Designing a nanobody against a Chryseobacterium T9SS domain

An aspartate sits at the end of a strand, a negative charge flanked in sequence by isoleucine and leucine. It belongs to our target, a T9SS C-terminal target domain-containing protein from Chryseobacterium nematophagum, and our binder is a nanobody. All the structures here are computer models, and every effect on binding is predicted from them rather than measured.

Target sequence: MCSASINVLGLHDIAGVKNDIVDIFPTPTKDLITILSNENLKSYNIFDESGKMVLSFFFKGNKKEIDLSILKPGDYIIMIETETKTINKKIIKQ

Starting nanobody: QVKLQESGGGLVQPGGSLRLSCASSVPDFSLYAMGWYRQAPGKQRELVAGIFSTGSTGYADSVKGRFTISRDDAKNTVFLQMNSLTTEDTAVYYCNAIDQRRVIARRYWGQGTQVTVSS

This is the structural model for those sequences.
Amino acid sequence: MCSASINVLGLHDIAGVKNDIVDIFPTPTKDLITILSNENLKSYNIFDESGKMVLSFFFKGNKKEIDLSILKPGDYIIMIETETKTINKKIIKQ
Amino acid sequence: QVKLQESGGGLVQPGGSLRLSCASSVPDFSLYAMGWYRQAPGKQRELVAGIFSTGSTGYADSVKGRFTISRDDAKNTVFLQMNSLTTEDTAVYYCNAIDQRRVIARRYWGQGTQVTVSS
């Protein structure tokens, strides 16, 4: 019960090496995504396929739900700044 | 209480224009993303247009070039200018506001305004 993290559902790696400190789900999504981070978040920015910024927020915390319902279906990039890293991930909006 | 109230709907002939308005009581209106959706009889509600707090806009392909979303943050109002209307634009149009500042996003809807395009 207190040994291993749930590696299938989380961002935690065994032995202290992290391949990805931020997890974003679900993708594809119909309207909501969740950011989970092992570190405090500082900001996130979402860009459409043309590189136009459609959403930008400063946020402190380890978990953030983002409502994408007013985005048209398509591919988006979310750029996430944590205390130590900048991470880009793809979002598929249906 | 957050209230969104649509107005400006009505009956219009094909090729005509309407301007919808959505008056809002949300605090800090300029920080909200605002949108217009529509629902025709027997169809699912669909996004028509969105405008973000950044000022960026997005449109459904079926309305691009004919509809324009805009906002007046001083009046807490979002608008939808609808030009070159066709019978396929007949629907109830709903205003939507999204508060993204919280850990869990909050979504608010108006009651809708009927737009009917008919000769």

Residues are numbered sequentially along each chain, not by an antibody scheme. Mutations are always in the nanobody, often in its binding loops, CDR1 to CDR3. Each variant is built on the running best and compared with it.

What does R102P, in CDR3, do to the starting design? Result: the modelled interaction gets stronger. The start has no reliable placement on the target, whereas the variant docks with the backbone of Pro102 hydrogen-bonded to target Lys64. Proline restricts the backbone and may steady the loop in a suitable shape. R102P enters the running best.

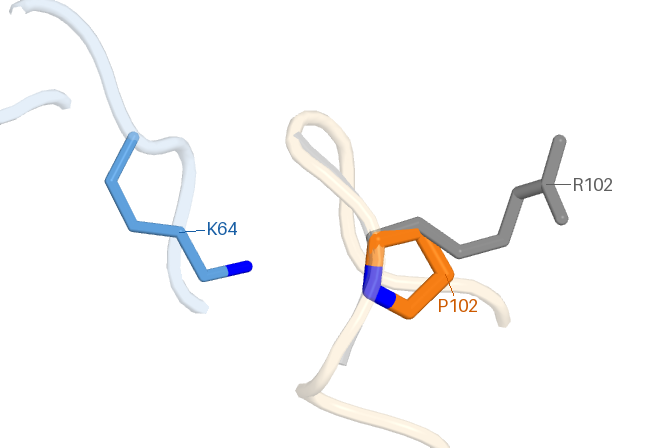
R102P beside target Lys64, with the old side chain gray, the new one orange and target residues blue. The close-ups each come from a single predicted structure, whose polar contacts are dashed; the text counts only contacts that most of the models share.

What happens with M34F in CDR1 and Q100A in CDR3 together? Result: the pair is predicted to diminish binding sharply. Met34 only grazes target Ile70, but Gln100 lies against target Phe57 and Asp67 and hydrogen-bonds to Lys64 and the Asp67 backbone. The variant has no dependable placement. Losing the glutamine side chain is a plausible cause, though the two mutations cannot be separated.

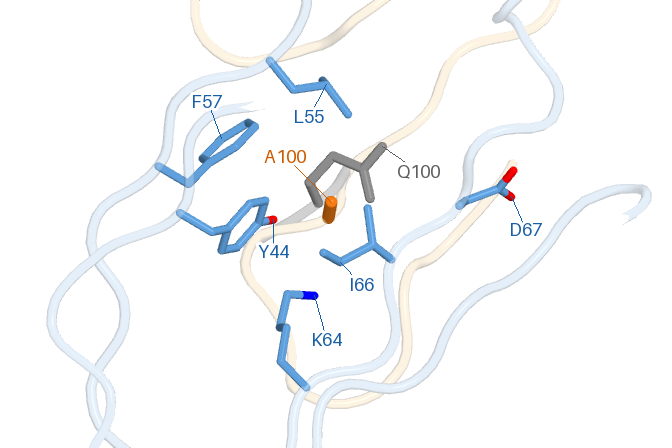
Q100A overlaid on the earlier pose, near target Phe57, Lys64 and Asp67.

How does F52W fare in CDR2? Result: the modelled interaction gets weaker. Phe52 rests on a hydrophobic patch of target Val54, Ile70 and Leu71. Tryptophan keeps those contacts and reaches Leu55, but nanobody Ala33 loses Ile70. The larger ring may shift its neighbours, so we keep phenylalanine.

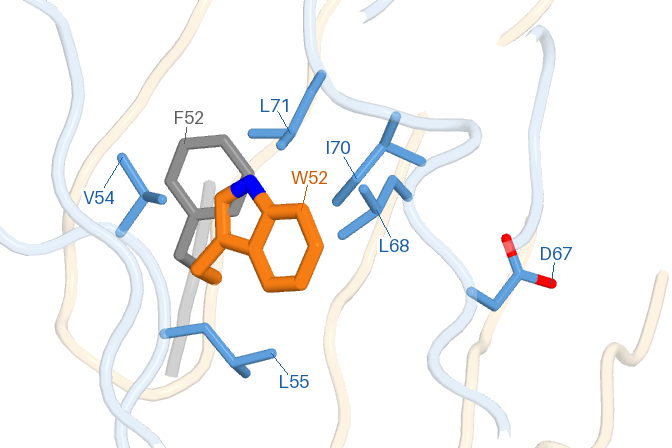
F52W with target Val54, Leu55, Ile70 and Leu71.

And V103H, in CDR3? Result: predicted binding falls steeply. Val103 leans on target Phe59 and forms a backbone-to-backbone hydrogen bond with Glu65. With histidine, the complex can no longer be modelled with confidence, perhaps because a ring is hard to fit here.

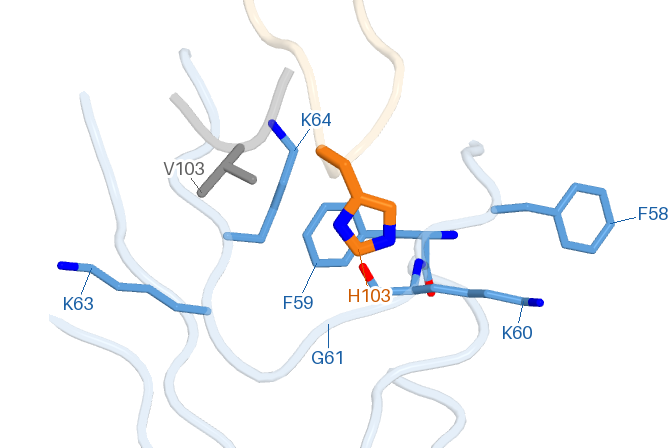
V103H overlaid on the earlier pose, near target Phe59, Lys63 and Lys64.

What about M34R with Y59W, in CDR1 and CDR2? Result: this variant is predicted to diminish binding. Before and after, position 34 just brushes target Ile70 and position 59 just brushes target Lys72. The nanobody's own Lys64 moves away from the like charge of Lys72, which ought to help, so the contacts do not explain the decline.

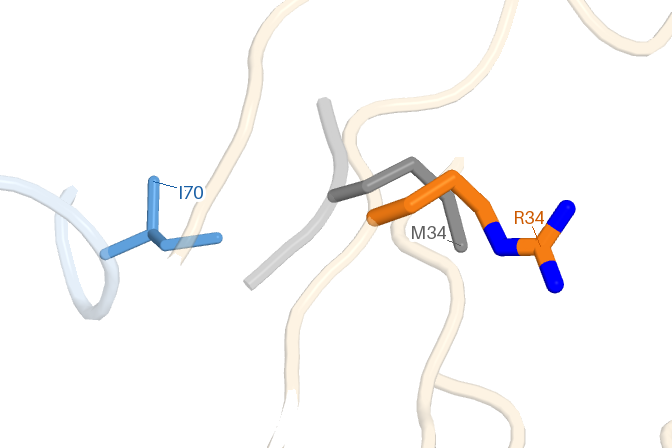
M34R beside target Ile70.

Suppose we combine G50W and Y59E in CDR2? Result: the modelled interaction gets much weaker. Gly50 and Tyr59 make only glancing contact with target Ile70 and Lys72, respectively, and the variant finds no convincing position. Glutamate could in principle pair with the lysine, while tryptophan may need room that glycine never did. Neither is tested alone.

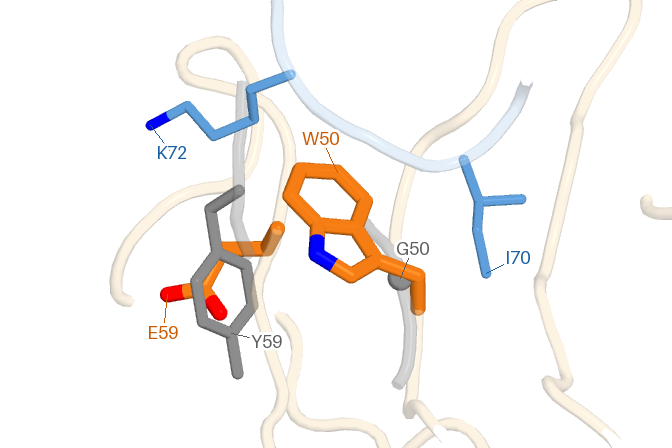
G50W and Y59E with target Ile70 and Lys72.

What does Q100T do by itself? Result: a large loss of predicted binding. The arrangement that holds Gln100 against target Phe57, Lys64 and Asp67 gives way to an uncertain placement. Threonine is polar too, but it is short and branches near the backbone, so it probably cannot reproduce the amide's hydrogen bond to the Asp67 backbone.

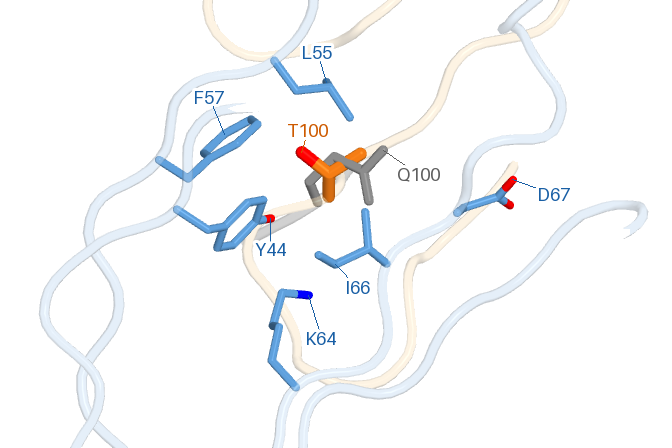
Q100T overlaid on the earlier pose, near target Phe57, Lys64 and Asp67.

How about A105P, further along CDR3? Result: it is predicted to boost binding. Ala105 touches target Ile66 and Asp67 and shares a backbone hydrogen bond with Glu65. Proline, which has no backbone NH, gives up that bond but lies against Glu65, Ile66 and Asp67. A snug fit and a stiffer loop may outweigh the loss. A105P joins R102P in the running best.

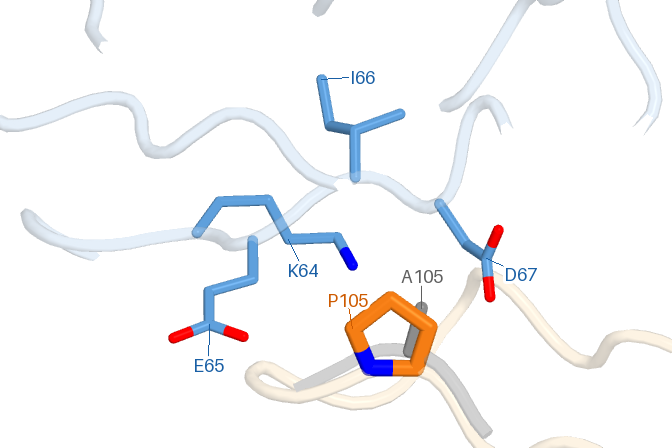
A105P with target Glu65, Ile66 and Asp67.

What follows from R107L in CDR3? Result: the modelled interaction weakens greatly. Arg107 forms salt bridges with target Asp31 and Asp67. Leucine has no charge to offer these carboxylates, which likely explains why the variant has no trustworthy docking.

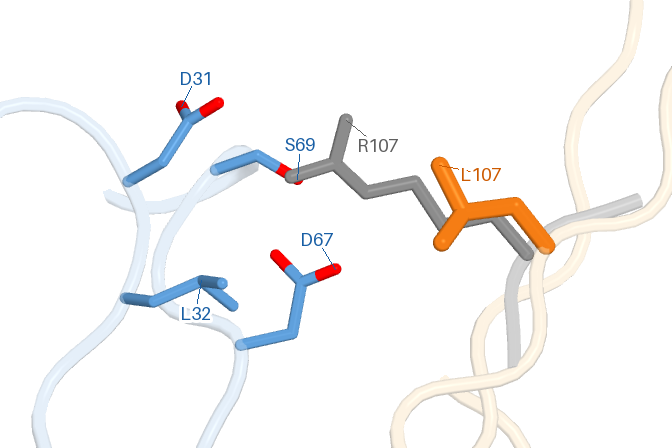
R107L overlaid on the earlier pose, near target Asp31 and Asp67.

What if L31Y in CDR1 accompanies I104P in CDR3? Result: predicted binding declines. Old and new residues alike only skim the target, position 31 at Phe57 and position 104 at Glu65. Elsewhere, the backbone bond to target Lys64 passes from Pro102 to Arg101, and Val103 and Pro105 gain target Glu65 and Leu32, respectively. Arg101 leaves target Phe57, and nanobody Ser56 leaves target Val54. The rearranged loops may fit less well, but neither mutation can be singled out.

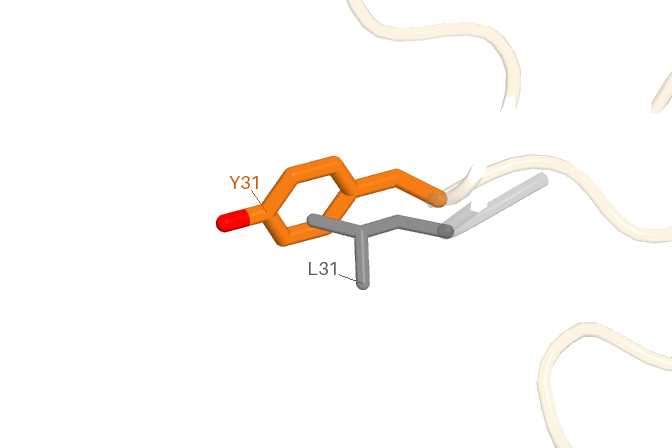
L31Y, with no target residue close enough to be drawn.

Where does P105H take us? Result: it is predicted to diminish binding severely. Pro105 nestles against target Glu65, Ile66 and Asp67, while the histidine variant cannot be placed reliably. Since both alanine and proline are accommodated, the position seems to call for a compact residue.

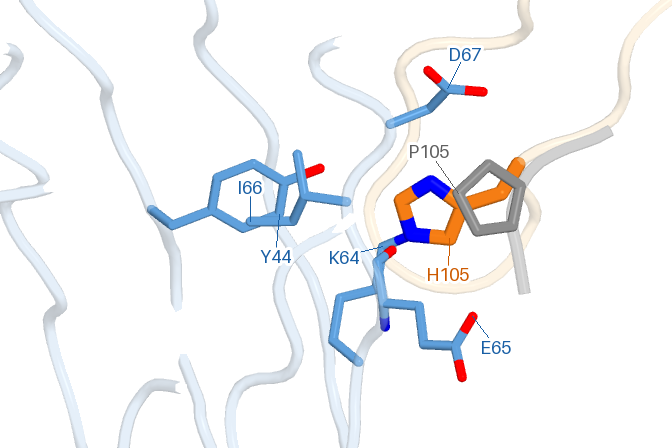
P105H overlaid on the earlier pose, near target Glu65, Ile66 and Asp67.

What is the effect of T54R in CDR2? Result: the modelled interaction gets weaker. Thr54 hydrogen-bonds to the backbone of target Met53 and sits against Met53, Val54 and Leu55. Arginine trades all this for target Ser56. Nanobody Phe52 gains Leu55, but nanobody Ser56 and Arg101 lose target Val54 and Phe57, respectively. A long, charged side chain appears ill suited to this close, hydrophobic spot.

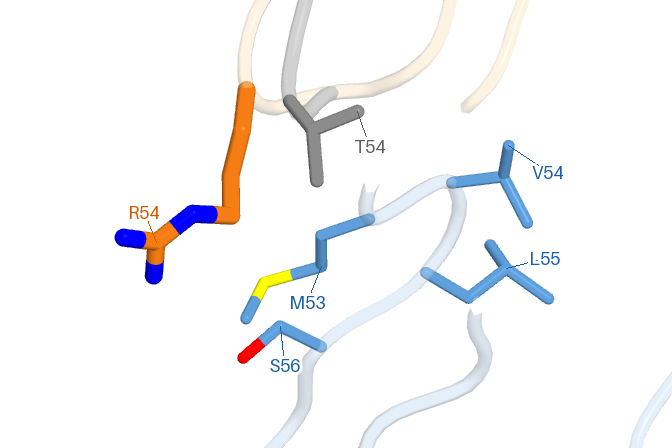
T54R with target Met53, Val54, Leu55 and Ser56.

How do F52Y and V103E behave together? Result: the modelled interaction gets stronger. Tyr52 keeps target Ile70 and Leu71, exchanges Val54 for Leu55, and hydrogen-bonds to the Asp67 backbone, presumably through its hydroxyl. Glu103 retains target Phe59 and the backbone bond to Glu65, and also contacts Lys63, whose positive charge may suit it. Meanwhile, nanobody Thr54 leaves target Met53 and bonds to the Val54 backbone, and nanobody Leu47 loses Ile70. The credit belongs to the pair, and both enter the running best.

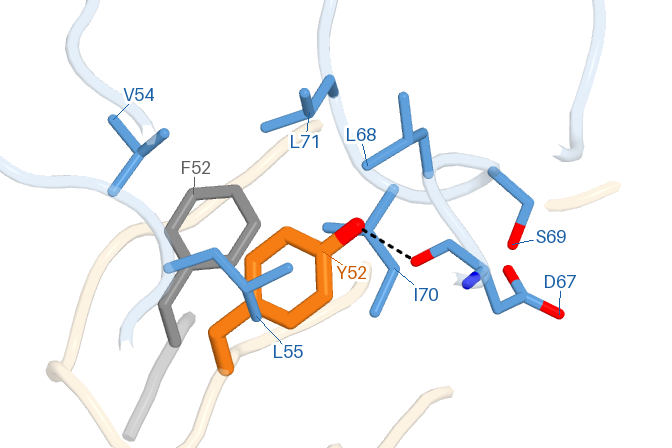
F52Y with target Leu55, Asp67, Ile70 and Leu71.

What does R107T do in this setting? Result: predicted binding drops heavily. Arg107 now makes a salt bridge with target Asp67 and a hydrogen bond to Ser69, and with threonine the docking becomes doubtful. Both a hydrophobic and a polar replacement lose the placement, suggesting that arginine's charge and reach matter.

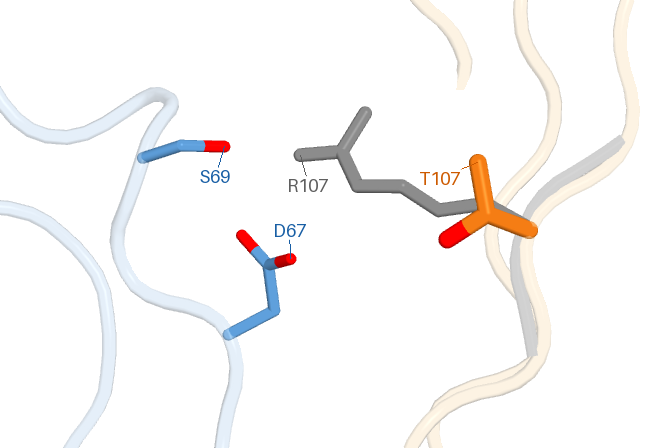
R107T overlaid on the earlier pose, near target Asp67 and Ser69.

What about Q100N with R101V? Result: the pair is predicted to diminish binding. Asn100 preserves glutamine's bonds to target Lys64 and Asp67 and adds Tyr44, Phe57 and Ile66. Val101 settles on target Phe57, whereas Arg101 hardly reached Phe59 and Lys64. Nanobody Ala33 and Leu47 gain target Ile70, and Tyr37 bonds to the Ser69 backbone. However, Tyr52 loses target Leu55 and its bond to Asp67, and nanobody Ser56 loses Val54. Those CDR2 losses may outweigh the gains.

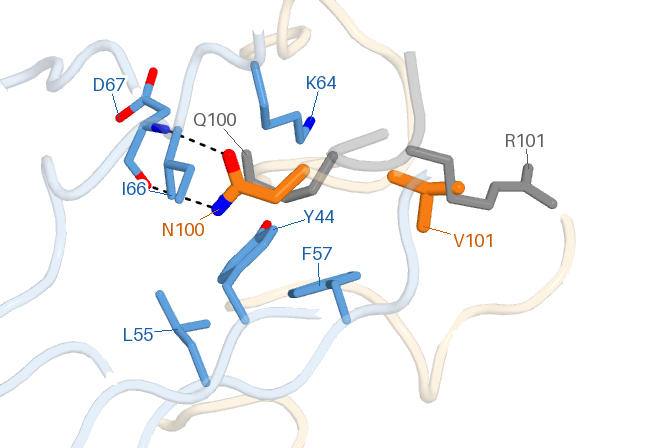
Q100N and R101V with target Tyr44, Phe57, Lys64 and Asp67.

How does E103Y compare? Result: the modelled interaction is far weaker. Tyrosine keeps target Phe59 and the backbone bond to Glu65 but loses Lys63. Tyr52 also drops its bond to target Asp67, although it gains Val54 and nanobody Ala33 and Leu47 gain Ile70. As with histidine, a ring at position 103 seems to disturb the fit.

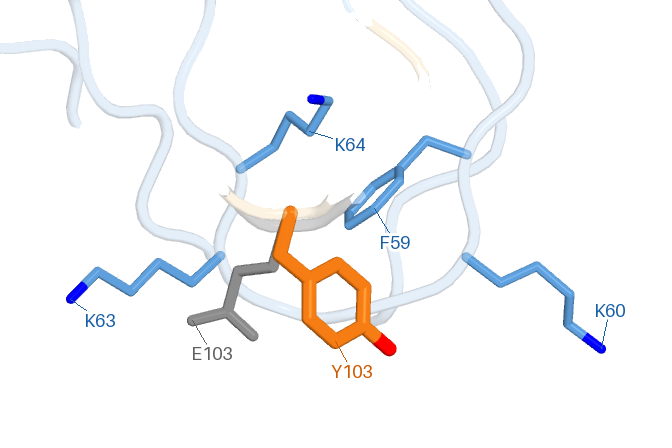
E103Y with target Phe59, Lys63 and Lys64.

And R101V combined with E103V? Result: predicted binding goes down. Position 101 stays marginal, with valine grazing target Phe57 and Lys64. Val103 holds Phe59 and the Glu65 backbone bond but misses Lys63. That fits a benefit from glutamate, although R101V may contribute to the decline. The running best stands.

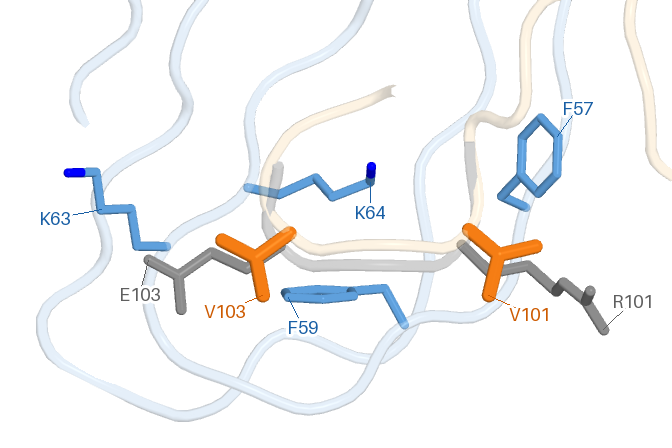
R101V and E103V with target Phe57, Phe59, Lys63 and Lys64.

The overall best design carries F52Y, R102P, V103E and A105P. Its predicted binding is far stronger than that of the start, and its interface is modelled with moderate confidence.

Final nanobody: QVKLQESGGGLVQPGGSLRLSCASSVPDFSLYAMGWYRQAPGKQRELVAGIYSTGSTGYADSVKGRFTISRDDAKNTVFLQMNSLTTEDTAVYYCNAIDQRPEIPRRYWGQGTQVTVSS

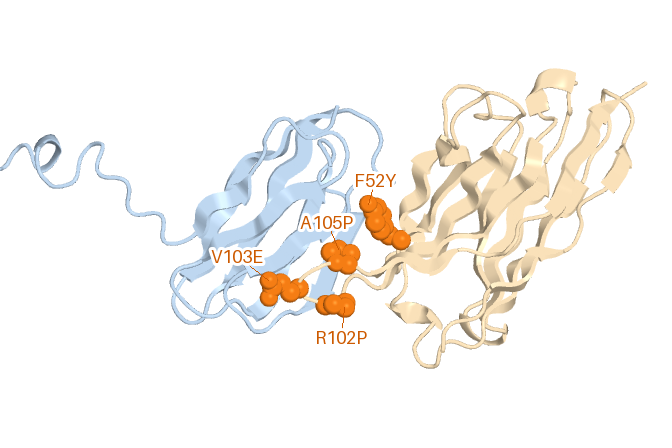
The final complex, with the target pale blue, the nanobody pale orange and side chains that differ from the start as orange spheres.

So what does this target want? The predictions favor a CDR3 that follows the target strand from Lys63 to Asp67. Around Asp67, they favor arginine at 107 for the salt bridge and glutamine at 100 for a hydrogen bond to the backbone, with Ile98 resting alongside. Prolines at 102 and 105 suit the loop, and Ile104 lies against target Glu65. At 103 they favor a side chain without a ring that can lean on target Phe59, with glutamate also reaching Lys63.

In CDR2, the predictions favor tyrosine at 52, tested together with Glu103, to cover target Leu55, Ile70 and Leu71 while bonding to the Asp67 backbone. Small polar residues, Thr54 and Ser56, sit against target Val54. They argue against rings at 103, histidine at 105, tryptophan at 52, arginine at 54, threonine at 100 and giving up Arg107. Above all, they favor keeping both loops seated, since new contacts in one place often come with losses in another.